Fitting a Minibinder to the Helix and Strand of HigA

A binder at this site on the bacterial killer suppression protein HigA had to satisfy two kinds of chemistry. A helix mixed greasy side chains with charged ones, which are costly to bury without partners, while a nearby strand offered backbone groups for hydrogen bonding. Every structure and binding outcome described here was computed, and none was measured.

Target sequence: MAKKIMQRIDDIEFAENLETLMKLPGNHHPLTGDRKGQFACDLVQPYRLIYRPVLNDTLLTNDSDNLIYSEITRVEIIEIVDYH

Starting binder, 79 residues: PPLPAAMQRPNGNYYLEVNPADPLAASRVILGFAVVLLERAGLREDAAELRAIIESGNLNVEYEGDEIEEQREWRRRRQ

Modelled complex:
């Protein structure tokens, strides 16, 4: 688990923006329902790292379909969850 | 004002800037927060392992799988 988390954090630091991050391995994807506006990527099954994009200190409360991913250069790390 | 590479929010979470100017400083702060998140998830042994890695100062990642060549080259330049 520790090594995978380090890899996921390193991926975030590698990426130029959210568009690039979403193309990296780890099954990065937007969430729906109660977590709309958040994103997940895989850690060690069944755990995932949950994060959300930040634009000019404004939390985007609209769905992820309205985001311009190439303009997002900042994410908030939220939690690690067992995603069963 | 410009935010640092990693900044703590009032709710206790951290921002991480994608492609930060000082990635090692950002990594220490975010990995320290990841220890807290592991503990909250009940993964105490994993949290202890990550904490020990942070304290050792060896934050370089050895990829054992899912990575691309650009990530390998970027990581080499960072070291």
């Amino acid at each position: 688990m520790a090594k995978k988390i380090m890899q996921r954090i390193d991926d975030i630091e590698f990426a130029e923006n959210l568009e690039t991050l979403m193309k990296l391995p780890g099954n990065h994807h937007p969430l729906t329902g109660d977590r709309k506006g958040q994103f997940a990527c895989d850690l060690v099954q069944p755990y995932r790292l949950i994060y959300r994009p930040v634009l000019n200190d404004t939390l985007l409360t609209n769905d992820s379909d309205n985001l311009i991913y190439s303009e997002i250069t900042r994410v908030e790390i939220i939690e690690i969850v067992d995603y069963h | 004002p410009p935010l640092p590479a990693a900044m703590q929010r009032p709710n206790g979470n951290y921002y991480l800037e994608v492609n930060p100017a000082d990635p090692l400083a950002a990594s220490r702060v975010i990995l320290g927060f990841a220890v807290v998140l592991l503990e909250r998830a009940g993964l105490r042994e994993d949290a202890a392992e990550l904490r020990a890695i942070i304290e050792s100062g060896n934050l370089n990642v050895e990829y054992e799988g899912d990575e691309i060549e650009e990530q390998r080259e970027w990581r080499r330049r960072r070291q």

In the starting model, the binder's second strand paired with target V75 and I77, while its helices and loops surrounded the target's N-terminal helix. Each step mutated the parent sequence, meaning the best binder so far, and was compared with it.

The first step, L31M, left predicted affinity about the same. From the binder's first helix, methionine lay against target M6 and I9 just as leucine had, suggesting that either nonpolar side chain suited this patch. The parent sequence was retained.

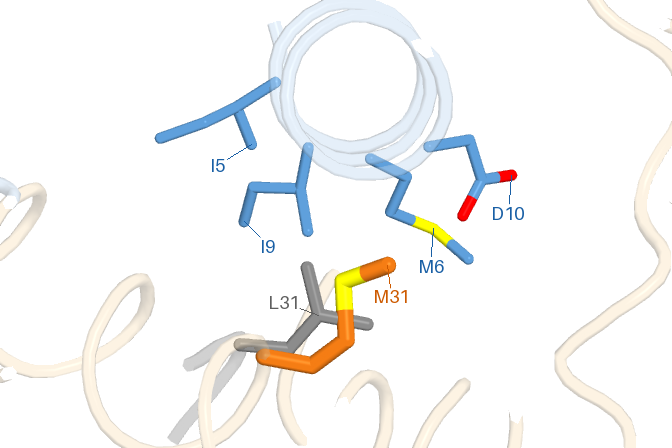
L31M beside target I5, M6, I9 and D10, with the old side chain gray, the new one orange and target residues blue. Only one of the repeated predictions is pictured each time, with dashes for its possible hydrogen bonds; some don't hold up in repeat predictions, and the text doesn't count them.

R9L, V18F and S27A together gave higher predicted affinity and defined a new parent sequence. Binder L9 still touched target E76 without arginine's salt bridge, and A27 kept only the backbone hydrogen bond to target E13. In the loop after the pairing strand, F18 preserved valine's contacts and reached further, to target L18, L21, I72, R74 and V75. Fuller packing of this largely nonpolar pocket plausibly helped, although no mutation was tested alone.

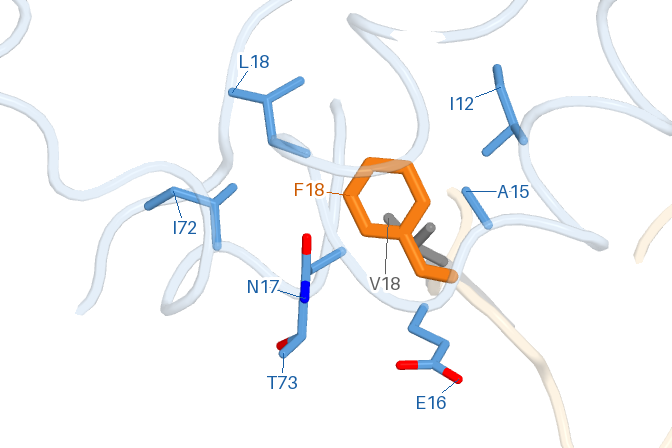
V18F among target I12, A15, E16, N17, L18, I72 and T73.

Predicted affinity was much lower with Y14Q, P23S and A26R. Binder position 14 lost its backbone hydrogen bond to target I77, while helix positions 23 and 26 only grazed target E13 before and after. Weaker strand pairing may have been responsible.

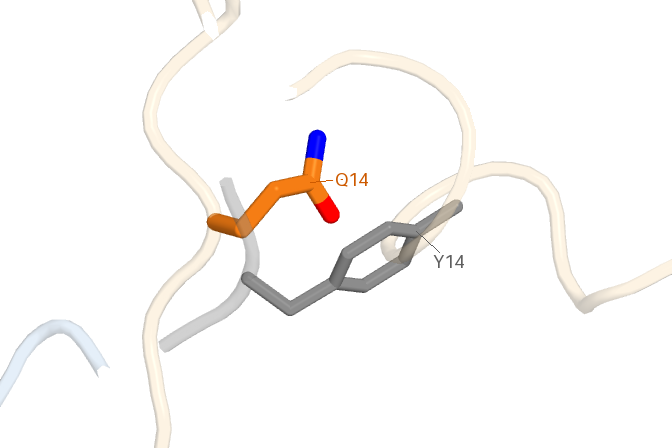
Y14Q, with no target residue near enough to be drawn.

F18L, P20G and A27R made little difference to predicted affinity and were not kept. Leucine gave up target E16, L18 and I72, and glycine lost most of proline's contact with target E13. Binder R27, however, formed salt bridges to target D10 and E13, so gains and losses may have cancelled.

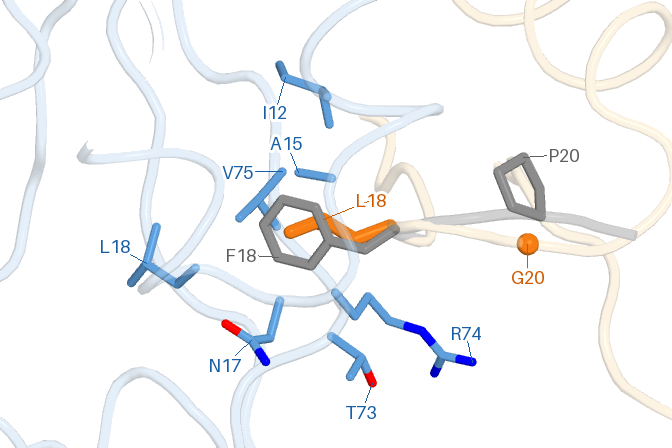
F18L and P20G, shown with target I12, A15, N17, L18, T73, R74 and V75.

The combination N11I, L37A and E70L produced much lower predicted affinity. Binder I11 could not make asparagine's hydrogen bond to target E76, and A37, in the first helix, no longer reached target I78, E79 and I80. Binder position 70 moved from target F14 to P25 as the pose shifted. Losing both polar and nonpolar support along the target strand was a likely cause.

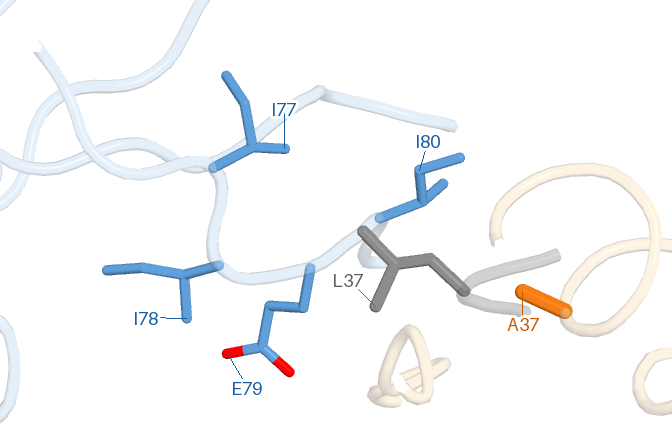
L37A beside target I77, I78, E79 and I80.

With Y14I and E62A, predicted affinity was lower. Binder I14 maintained the backbone bond to target I77, but loop residue A62 lacked glutamate's salt bridge to target K3. Either the missing charge or the loss of the aromatic ring could have mattered.

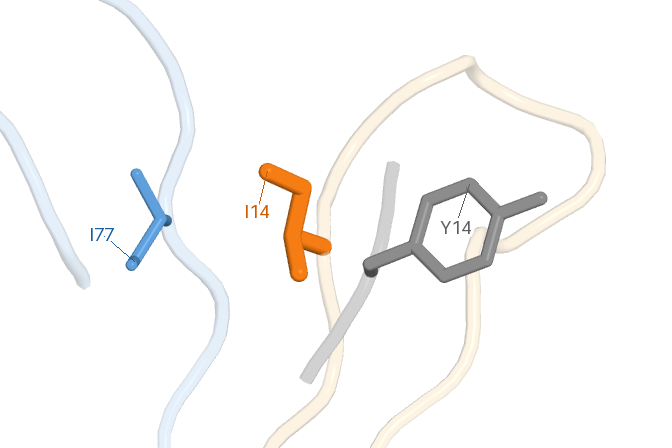
Y14I next to target I77.

N13V alone led to higher predicted affinity and entered the parent sequence. On the pairing strand, valine traded asparagine's hydrogen bond to target E76 for packing against both E76 and I78, and binder N11 also lost its bond to E76. Valine's preference for strands and its added nonpolar contact may have outweighed these losses.

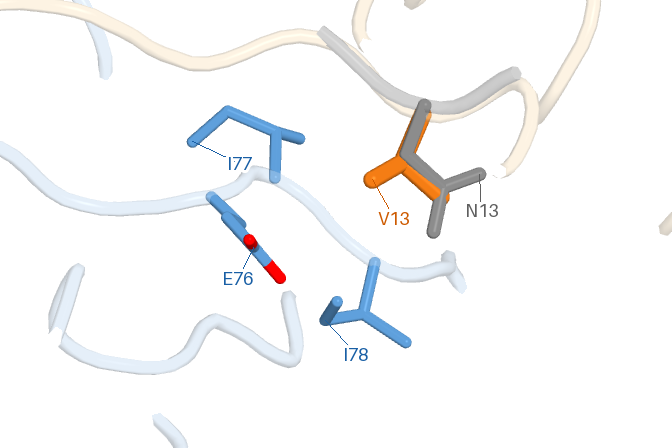
N13V beside target E76, I77 and I78.

Next came L3Q, F18L and W74Y, for which predicted affinity was much lower. Binder position 3 had only brushed target R74 and now had no steady contact. Leucine at binder position 18 fell short of target L18, L21 and I72. In the third helix, tyrosine scarcely touched target F14, whereas tryptophan had covered D10, E13 and F14. Shrinking both aromatic side chains probably removed too much packing.

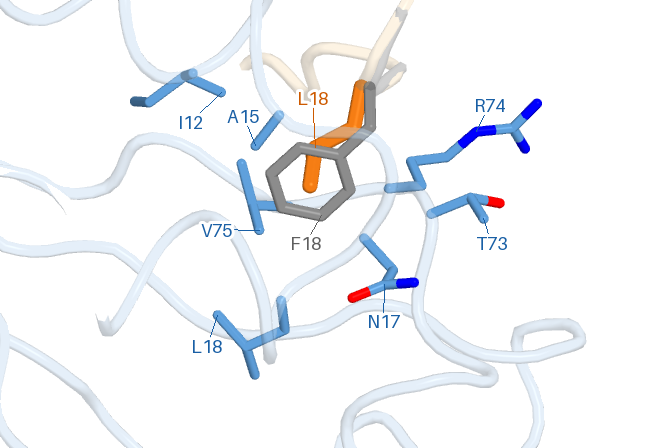
F18L among target I12, A15, N17, L18, T73, R74 and V75.

Predicted affinity was lower after I54V and V61P. Binder position 54 had no steady target contact in either form, and loop position 61 still rested on target M6. These contacts did not explain the result, though proline may have constrained the loop unfavorably.

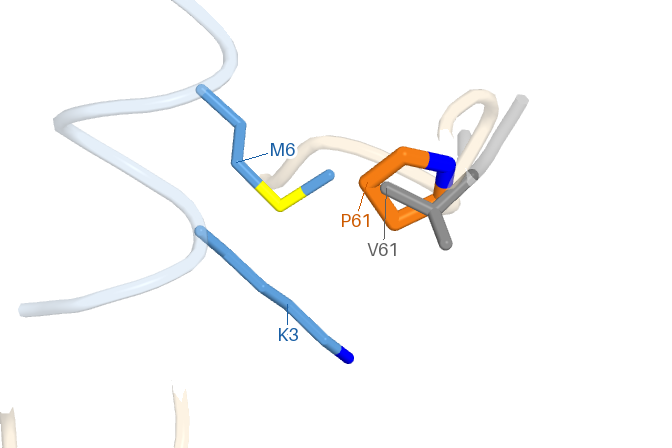
V61P near target K3 and M6.

L9A, D66V and R78E resulted in much lower predicted affinity. Binder position 9 lost its packing on target E76, and loop position 66 lost salt bridges to target K4 and R8 and a backbone bond to Q7. Reversing the charge at binder position 78, in the third helix, removed the salt bridge to target D10. Poorer charge matching probably contributed.

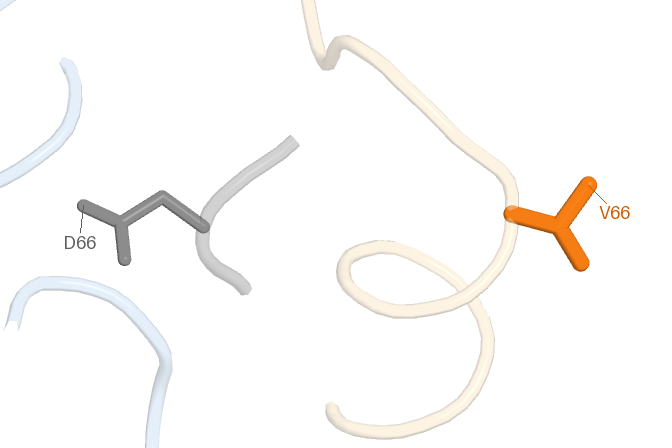
D66V, with the earlier binder superimposed on the new pose and no target residue within drawing range.

For E17A alone, predicted affinity was much lower. Alanine on the pairing strand still touched target R74, as glutamate had, while binder L59 and Y63 lost their packing on target M6. The local contacts offered no clear explanation for so large a change.

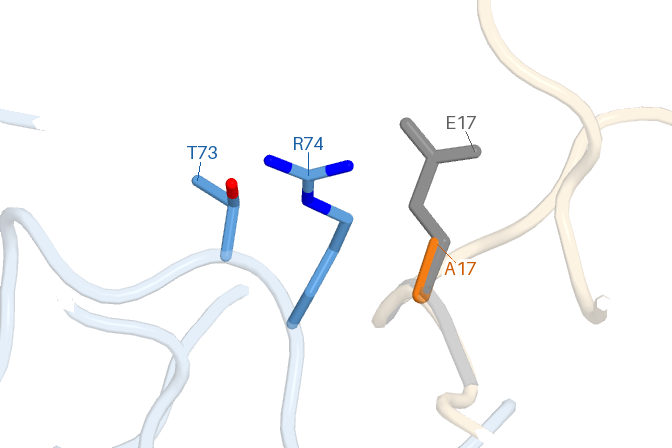
E17A beside target T73 and R74.

Another single mutation, L37W, gave much lower predicted affinity. Tryptophan touched target I77 and I80, whereas leucine had lain along I78, E79 and I80. The backbone bond from binder Y14 to target I77 also disappeared, suggesting that the bulky ring disturbed the strand pairing.

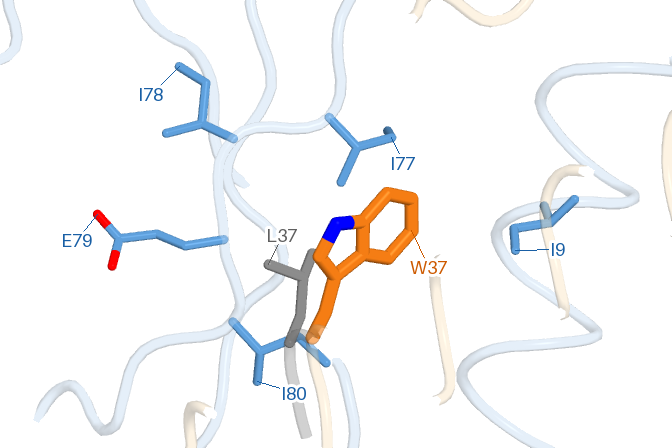
L37W among target I9, I77, I78, E79 and I80.

Pairing F18Q with L31I made predicted affinity much lower. Binder I31 kept the contacts with target M6 and I9, but Q18 lost the pocket and its backbone bond to target T73, merely skimming E16. Binder N19 also lost its backbone bond to target E13. A polar amide was probably a poor substitute for the buried ring.

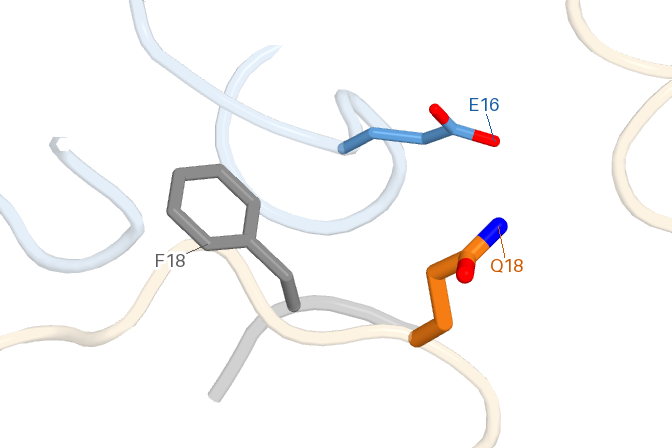
F18Q near target E16, with the earlier binder superimposed on the new pose.

Y14I, P23N and Y63T likewise yielded much lower predicted affinity. Binder I14 preserved its backbone bond to target I77, while N23 loosened proline's contact with target E13. Tyrosine at loop position 63 had packed along target M6, Q7 and D10 and hydrogen-bonded to D10, all of which threonine lost. That loss plausibly mattered, though it was not isolated.

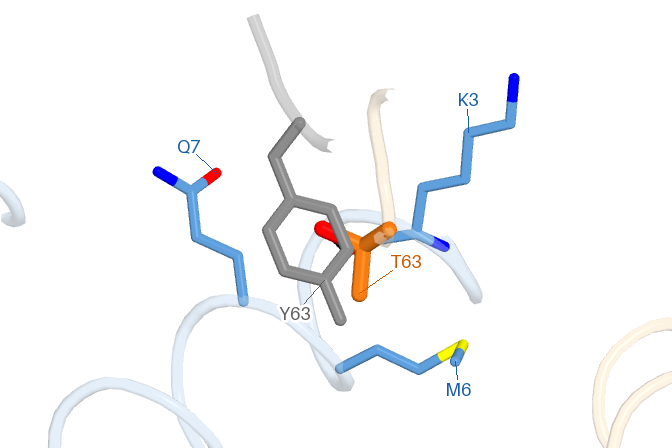
Y63T near target K3, M6 and Q7, with the earlier binder superimposed on the new pose.

Predicted affinity was lower with A27K and R78K. Binder K27 gained packing on target M6, I9 and D10 and a salt bridge to D10, while K78 lost arginine's bridge to that same residue. Moving the positive partner was apparently not an even exchange.

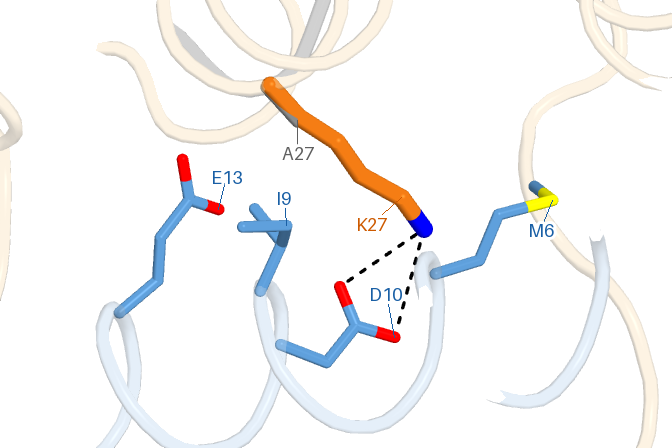
A27K beside target M6, I9, D10 and E13.

When V13N was combined with E17A, predicted affinity was higher, and both passed into the parent sequence. Binder N13 gave up target I78 but regained its hydrogen bond to E76, as did binder N11. Binder A17 only skimmed target I12, T73 and R74. Valine had been preferred alongside E17, yet asparagine was preferred alongside A17. The two strand positions thus appeared coupled, for reasons the contacts left unclear.

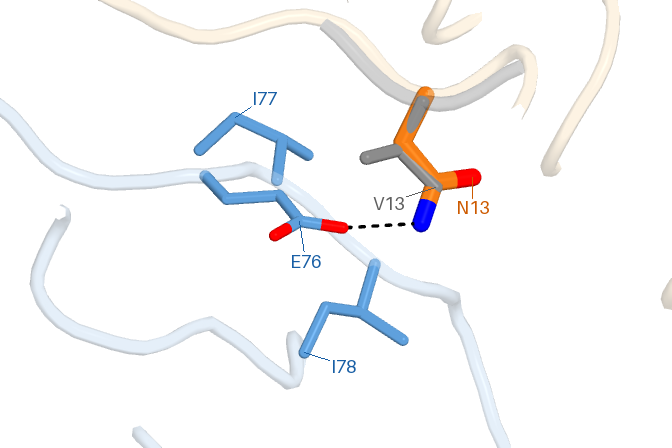
V13N beside target E76, I77 and I78.

N13W with F18L gave much lower predicted affinity. Binder W13 packed on target R52, E76 and I78, but the hydrogen bonds from binder positions 11 and 13 to E76 vanished. Leucine again missed target L18, L21 and I72. The added bulk seemed not to repay these losses.

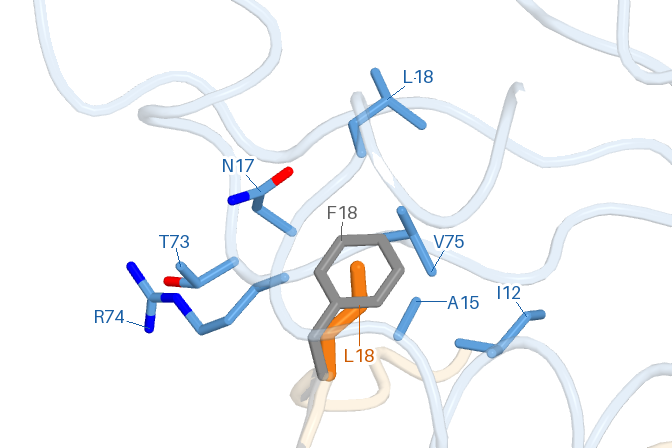
F18L shown with target I12, A15, N17, L18, T73, R74 and V75.

The best design overall carried R9L, E17A, V18F and S27A. Its predicted affinity was much higher than that of the starting binder, and its interface was modeled with confidence.

Final binder: PPLPAAMQLPNGNYYLAFNPADPLAAARVILGFAVVLLERAGLREDAAELRAIIESGNLNVEYEGDEIEEQREWRRRRQ

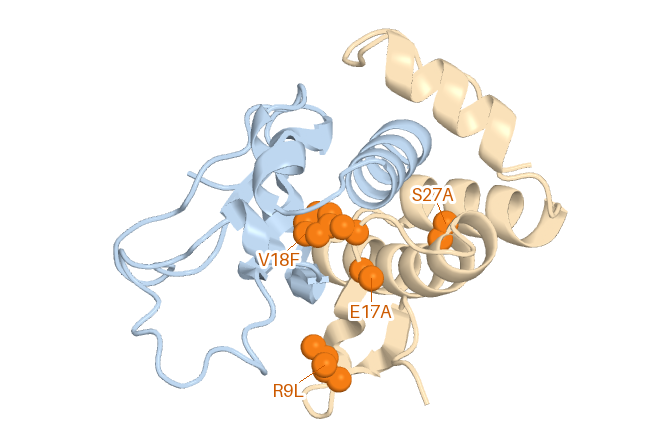
The final complex, with the target pale blue, the binder pale orange and side chains that differ from the start as orange spheres.

Against HigA, the predictions favored backbone pairing from binder Y14, L16 and F18 to target I77, V75 and T73, with phenylalanine filling the pocket toward target L18, L21 and I72. They favored medium nonpolar side chains at binder position 31, over target M6 and I9, and at 37, along target I78 to I80. Binder Y63 and W74 supplied aromatic cover for the target helix, and D66 and R78 matched its charges, although these were altered only alongside other mutations. Near target E76, the preferred arrangement was binder N11 and N13 as hydrogen-bond donors together with A17.

The predictions disfavored tryptophan at binder position 37 and alanine at 17 combined with valine at 13. Less certainly, they argued against a polar residue at 18, replacing Y14, shrinking the aromatic side chains and removing the salt bridges to the target helix.